User: The target is a PH domain-containing protein from Bacillota.

Target sequence: MNEKIELLKKIRISADKNYISDLRNNIVFTYVQVNKILFFSIDDYSLDEWNNAIKYINQKDLSFNTKKEAKKYLYILMFIKARLNDL

Starting antibody Fv: VH: QVQLVESGGGVVRPGRSLRLSCAASGFTFSNNGMNWVRQAPGKGLEWVAYIRYDGSQKYYRDSVKGRFTISRDDSKNTLYLQMNSLRTEDTAVYYCARGKPYLETSSSGPDRIDVWGLGTTVTVSS VL: DIVMTQSPLSLSVTPGEPASISCRSSQSLYRDNYGNEVDWYLQKPGHSPQLLIYLFRFLDSGVPDRFSGSGSGTEYTLKISRVEAEDVGVYYCMQQTEFPYTFGQGTKLEIK

Computed backbone of the complex, before any changes:
């Protein structure tokens, strides 16, 4: 069975969270959880799906022109959230 | 155009003091953490000190703690390094280096050293 | 302090050929909740250092895509797929996972 998981759900599962809303503000991620994003297949999702995941998590109207840029931004956004809560 | 220009280097005897300055332009200085990095003649790079974008935290390598003080004046877009009790081992080119936040909207987050000045030379010799 | 050890310390490459520089940390930079904060710099002869790669793998703006970075834990690698004359200089890795920030000793890249 090759059912495609929604991108936000895939991120939630990789971060071991119960709710998609847990991806937003002050929820702590480990760097191991954030680094799993690097292994997502960029072509499994559309550019709009990547951009919508970023908009949801960042809560800002920000879009990228390529999937590569969007994935990089998503990783860095999640990395910063993990880094800021590490201390 | 982002620029960092160091000044205040010179030749001094051991035990003396120098104050290095770094004039920043082309970016919003108050959004960036700042670093000093040095390079002894013919040697590699050595990180010296860091100051947070808001000045709230300062970090130093052990060999300069108690002797060097990093500071910033955001009204003048200037970074400083006060170097007291200088030793011959402090002889180096001193670089001012900007910490660029990974995201422009998150000045409090981690950063990376992206822009370096041309350096100013400090020589400590008897 | 985290010691960064580069290998090789000197590298002589024929133009157009690949080059690989490794950097090993004295302890894992991937500890618990910390990220892989390893950067690569190039210091060209007579110049100040310039950032090439941050977070061990992302190219800084304007850096040619013939440069790449990889690594995990204690092992980090900078690769150049085809060396050009403008690539000569000394390459440094640096960790900023924790203070004090520490550089590797440098790797001098020369053209044969």
């Amino acid at each position: 069975m090759n059912e495609k998981i929604e991108l936000l759900k895939k991120i939630r599962i990789s971060a071991d969270k119960n709710y998609i809303s847990d991806l937003r503000n002050n929820i702590v991620f480990t760097y191991v959880q954030v680094n799993k994003i690097l292994f997502f297949s960029i072509d499994d999702y559309s550019l709009d799906e990547w951009n919508n995941a970023i908009k949801y998590i960042n809560q800002k109207d920000l879009s990228f022109n390529t999937k590569k840029e969007a994935k990089k931004y998503l990783y860095i956004l999640m990395f910063i959230k993990a880094r800021l809560n590490d201390l | 155009q982002v620029q960092l220009v160091e000044s205040g280097g010179g030749v001094v005897r051991p035990g003396r003091s120098l104050r290095l300055s770094c004039a920043a332009s082309g970016f919003t200085f108050s959004n960036n953490g700042m670093n000093w990095v040095r390079q002894a003649p013919g040697k590699g790079l050595e990180w010296v000190a860091y100051i947070r974008y808001d000045g709230s935290q300062k970090y130093y390598r052990d060999s300069v703690k108690g002797r060097f003080t990093i500071s910033r004046d955001d009204s003048k877009n200037t970074l400083y390094l006060q170097m007291n009790s200088l030793r011959t081992e402090d002889t180096a080119v001193y670089y001012c280096a900007r910490g660029k936040p990974y995201l422009e909207t998150s000045s409090s987050g981690p950063d990376r050293i992206d822009v370096w000045g041309l350096g100013t030379t400090v020589t400590v010799s008897s | 302090d985290i010691v960064m050890t580069q290998s090789p310390l000197s590298l002589s490459v024929t133009p157009g050929e690949p080059a690989s520089i490794s950097c090993r940390s004295s302890q894992s930079l991937y500890r618990d909740n910390y990220g892989n904060e390893v950067d690569w710099y190039l210091q060209k002869p007579g110049h100040s250092p310039q950032l090439l790669i941050y977070l061990f793998r992302f190219l800084d703006s304007g850096v040619p895509d013939r440069f790449s970075g990889s690594g995990s834990g204690t092992e980090y690698t900078l690769k150049i797929s085809r060396v050009e004359a403008e690539d000569v200089g000394v390459y440094y890795c640096m960790q900023q996972t924790e203070f004090p920030y520490t550089f590797g000793q440098g790797t001098k890249l020369e053209i044969k």

Model: All structures and effects described here are model predictions, and none has been tested experimentally.

User: With each chain numbered sequentially, H: and L: marking heavy and light chains, and target residues unprefixed, the first candidate carries L:R31T and L:R57I. Pick the word for its binding: stronger or weaker?

Model: Stronger, as predicted. In CDR-L1, L:R31 has no steady target contact, while threonine grazes Y31 and V32. In CDR-L2, both L:R57 and L:I57 rest against L38, but isoleucine plausibly suits that nonpolar side chain better than a charged arginine does. Contacts also appear between H:P110 and F79, L:D32 and T30, and L:F56 and L38. Neither edit can take the credit alone, and both enter the parent sequence, the running best on which each candidate is built.

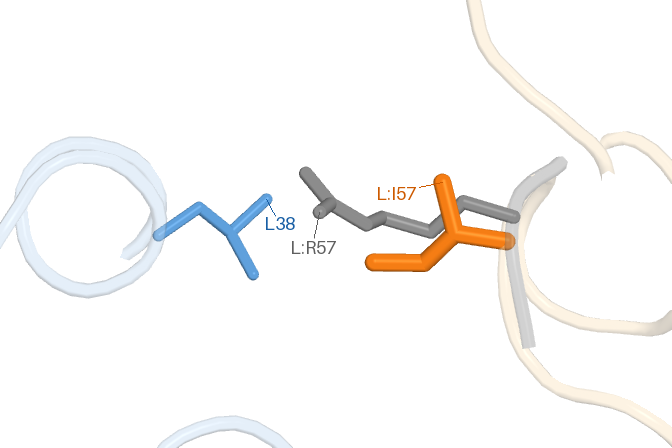
L:R57I is shown beside target L38, with the old side chain gray, the new one orange and the target blue. Only one of the repeated predictions is pictured each time, with dashes for its possible hydrogen bonds; the text counts only contacts that most of the models share.

User: Should L:Y30T be avoided?

Model: Not necessarily; it is predicted to be neutral. In CDR-L1, L:Y30 lies against V32 and N35 on a target helix, whereas the shorter threonine only just reaches N35. The ring's contacts therefore seem to bring little net benefit. The parent sequence keeps tyrosine.

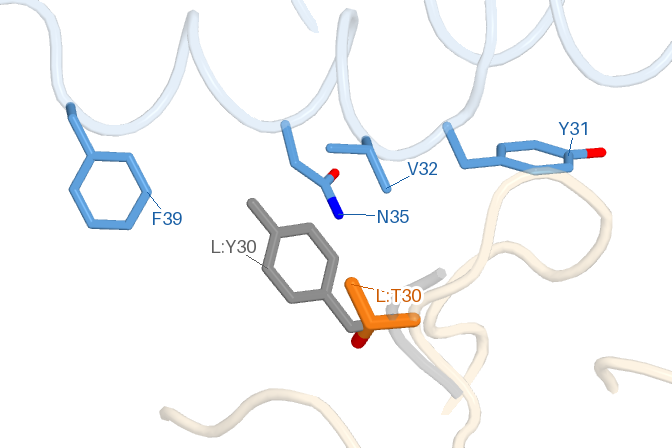
L:Y30T is shown with target Y31, V32, N35 and F39.

User: For L:I57L, indicate the direction of any change in binding.

Model: No directional change is predicted. Leucine meets L38 just as isoleucine does, suggesting that either branching pattern serves at this nonpolar contact. L:I57 stays.

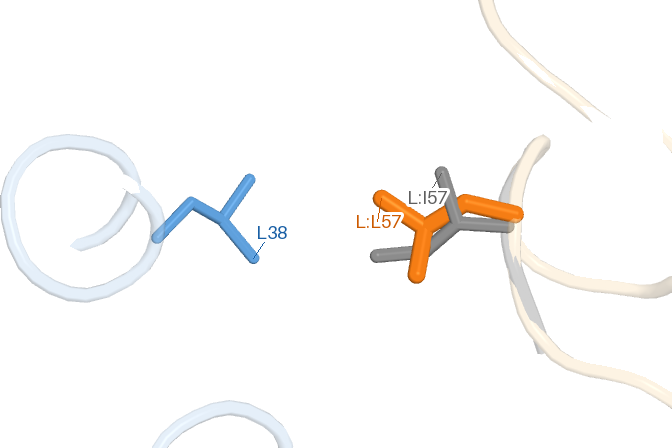
L:I57L is shown with target L38.

User: I need a short answer: what is the expected effect of H:S106F?

Model: It is expected to enhance binding. In CDR-H3, the small, polar H:S106 only skims I80. Phenylalanine spreads across L77, I80 and L84, which line one face of a target helix. Covering that hydrophobic strip with a large ring would shield it from water, a likely source of the gain. H:S106F joins the parent sequence.

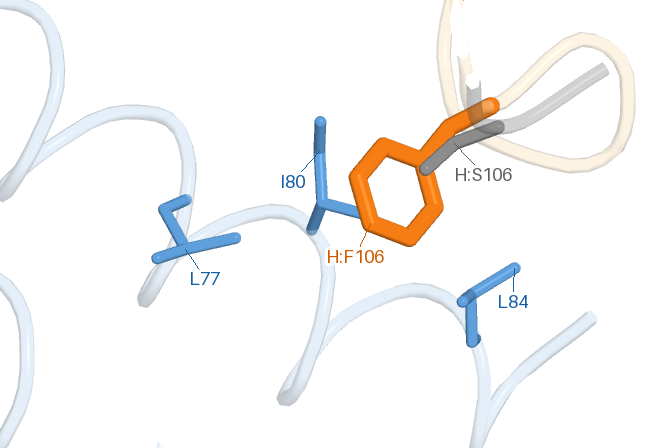
H:S106F is shown with target L77, I80 and L84.

User: Good or bad for binding: H:P110D?

Model: Bad, by prediction. H:P110 in CDR-H3 nestles against F79, I80 and R83. Aspartate forms a salt bridge with R83 but gives up F79 and I80. Elsewhere, H:F106 loses L84, L:L55 loses Y75 and L:I57 loses L38. The new charge pair apparently cannot repay the lost nonpolar contact, and removing proline's rigid ring may also loosen the loop. Proline stays.

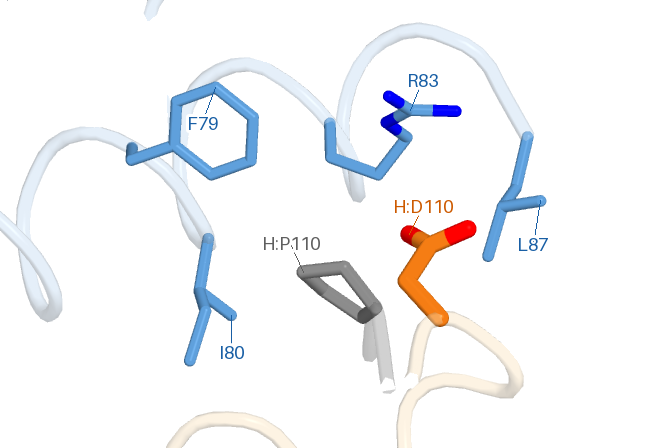
H:P110D is shown with target F79, I80, R83 and L87.

User: Pick the word for binding with L:Y30H and L:E37L together: stronger or weaker?

Model: Weaker, in the model. L:H30 stays against N35 and gains a hydrogen bond to it, but loses tyrosine's contact with V32. Also in CDR-L1, L:E37 touches F79 and forms a salt bridge with R83; leucine touches both but cannot pair with the charge. Losing that bridge is a plausible cause, although this candidate does not separate the edits. Neither is kept.

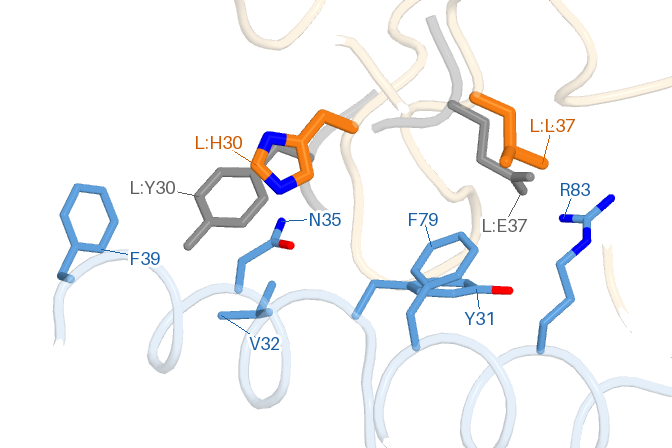
L:Y30H and L:E37L are shown with target Y31, V32, N35, F39, F79 and R83.

User: Should L:N33W be avoided?

Model: Not necessarily; predicted binding is about the same. L:N33 in CDR-L1 makes only glancing contact with Y31 and D86, and tryptophan does no more despite its size. Bulk probably helps only where it can settle against the target. Asparagine stays.

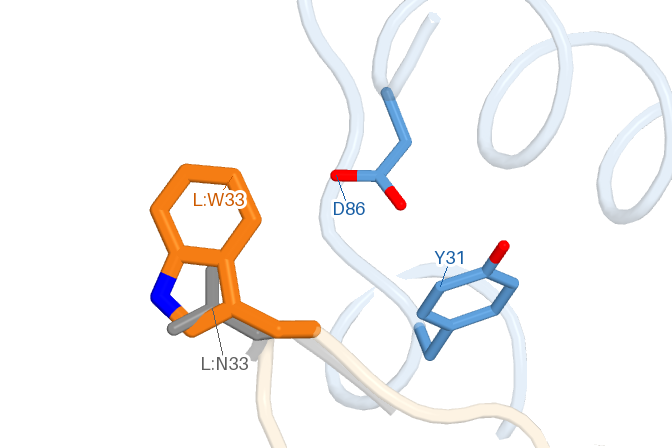
L:N33W is shown with target Y31 and D86.

User: Which way, if any, does binding move with L:L59I?

Model: Neither way, according to the prediction. Leucine and isoleucine both just brush K72 from this CDR-L2 position, which appears peripheral. The contact between L:I57 and L38 drops out, without an evident cost. The parent sequence is unchanged.

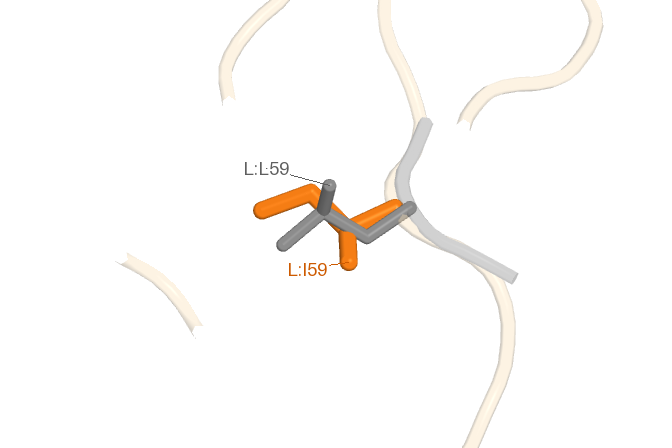
L:L59I is shown with no target residue close enough to be drawn.

User: Briefly, what is the expected effect of L:N33Y?

Model: It is expected to have no real effect. Tyrosine, like asparagine and tryptophan, stays at the fringe of Y31 and D86, which supports the idea that this side chain contributes little. L:N33 remains.

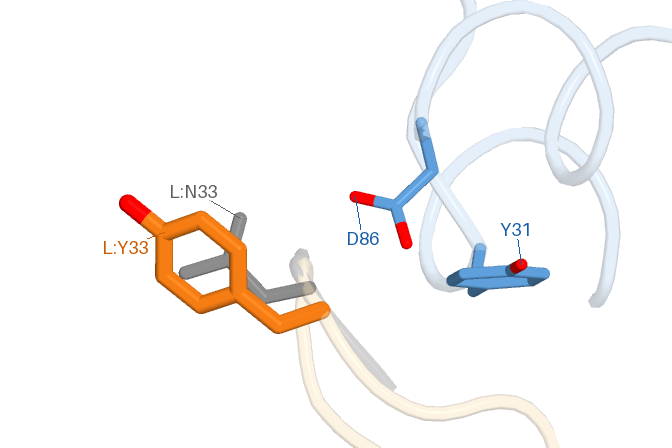
L:N33Y is shown with target Y31 and D86.

User: Good or bad for binding: L:D32E?

Model: Neither good nor bad, as modelled. In CDR-L1, L:D32 sits against the target loop residue T30, hydrogen bonds to it, and makes a backbone-to-backbone hydrogen bond with Y31. The longer glutamate keeps the charge and the T30 contact but loses those bonds. The contacts do not explain why that loss is tolerated. Aspartate stays.

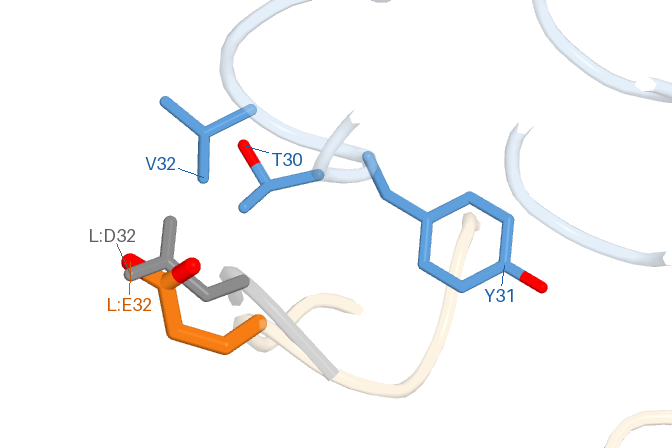
L:D32E is shown with target T30, Y31 and V32.

User: Stronger or weaker: which describes binding with L:F56H?

Model: Neither; it is predicted to be about equal. L:F56 in CDR-L2 leans on L38, while the smaller, more polar histidine only grazes N35, L38 and Y75. The hydrogen bond from L:N36 to N35 also disappears. Neither interaction seems decisive here, and the parent sequence keeps phenylalanine.

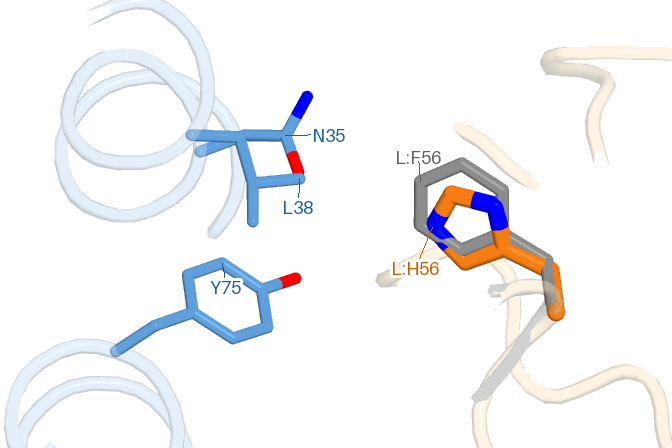
L:F56H is shown with target N35, L38 and Y75.

User: Is L:F56Y an edit to avoid?

Model: Not necessarily; its computed effect is neutral. Tyrosine adds a hydroxyl and has a fainter contact with L38 than phenylalanine does. Together with histidine, this suggests that the position accepts rings of differing polarity. L:F56 stays.

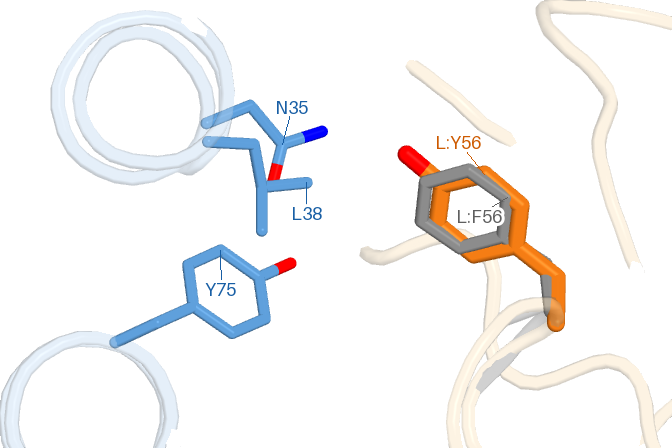
L:F56Y is shown with target N35, L38 and Y75.

User: For H:Y102I with H:S108E, indicate the direction of any change in binding.

Model: Sharply downward: predicted binding is far worse. In CDR-H3, H:Y102 spans I76 and F79, whereas isoleucine holds only I76. H:S108 lightly touches L84 and L87, and glutamate there presses against L84. L:L55 also loses Y75. Removing the ring from F79, placing a charge beside a leucine, or both could be responsible. Neither edit is carried forward.

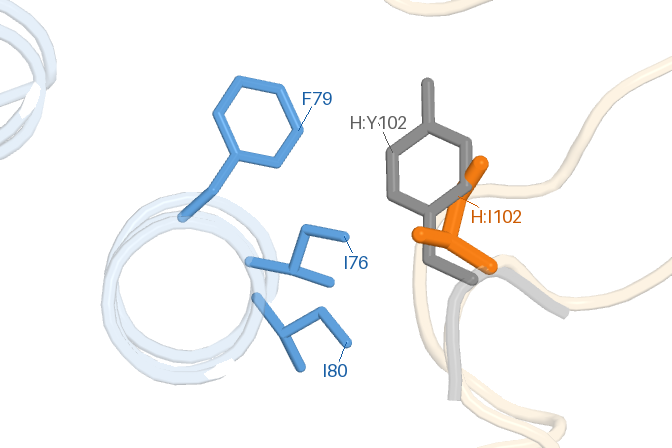
H:Y102I is shown with target I76, F79 and I80.

User: In short, what is the expected effect of L:Y30L?

Model: It is expected to enhance binding. Leucine keeps tyrosine's contacts with V32 and N35 and adds Y31, although H:L103 loses its contact with L77. A branched, nonpolar side chain may fit this patch more closely than a ring, with a reach that the neutral threonine edit lacks. L:Y30L joins the parent sequence.

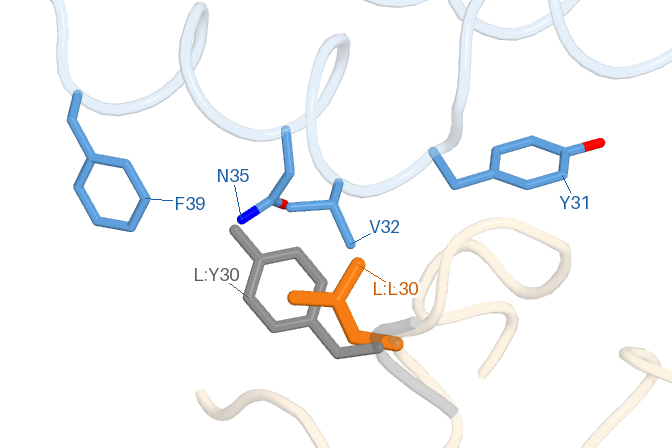
L:Y30L is shown with target Y31, V32, N35 and F39.

User: Good or bad for binding: H:F106L with L:T31V?

Model: Bad, with a large predicted drop. Where H:F106 covers L77, I80 and L84, leucine retains only I80. L:V31 grazes Y31 and V32 much as threonine does, and the hydrogen bond from L:N36 to N35 is lost. Reduced coverage of the hydrophobic strip is the likelier cause, in keeping with H:S106F, but a cost from L:T31V cannot be excluded. The parent sequence takes neither edit.

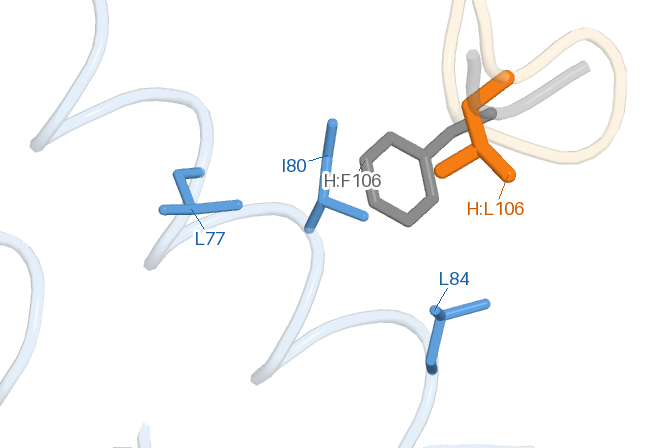
H:F106L is shown with target L77, I80 and L84.

User: Which candidate is best overall?

Model: The one carrying H:S106F, L:Y30L, L:R31T and L:R57I. It is predicted to bind far better than the starting design, with moderate confidence in the modelled interface.

Its sequence: VH: QVQLVESGGGVVRPGRSLRLSCAASGFTFSNNGMNWVRQAPGKGLEWVAYIRYDGSQKYYRDSVKGRFTISRDDSKNTLYLQMNSLRTEDTAVYYCARGKPYLETFSSGPDRIDVWGLGTTVTVSS VL: DIVMTQSPLSLSVTPGEPASISCRSSQSLLTDNYGNEVDWYLQKPGHSPQLLIYLFIFLDSGVPDRFSGSGSGTEYTLKISRVEAEDVGVYYCMQQTEFPYTFGQGTKLEIK

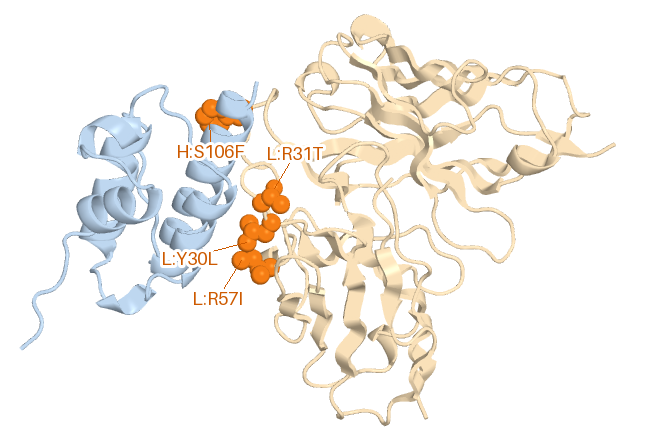
The whole final complex is shown with the target pale blue, the binder pale orange and the side chains that differ from the start as orange spheres.

User: What does this target want from a binder?

Model: The predictions favor broad nonpolar coverage of the helical surface formed by Y73, I76, L77, F79, I80 and L84. CDR-H3 supplies it through H:Y102, H:L103, H:F106 and H:P110. Single edits support the large ring of H:F106 and the proline of H:P110, while the case for an aromatic H:Y102 rests on a paired edit. So does the case for an acidic L:E37 opposite R83. L:Y54 hydrogen bonds to K72, and L:L55 and L:F58 lie along the same helix, though no candidate varies them.

On the patch from Y31 to L38, the predictions favor the aliphatic L:L30, along with the joint replacement of arginines by the small L:T31 and the nonpolar L:I57, where leucine serves equally well. The edits tried at L:D32, L:N33, L:F56 and L:L59 make little difference.

The predictions argue against trading the nonpolar contacts of H:P110 for a salt bridge. With less certainty about the individual causes, they also argue against replacing the rings of H:Y102 or H:F106 with smaller aliphatic side chains, putting a charge beside L84, or removing the acidic partner of R83.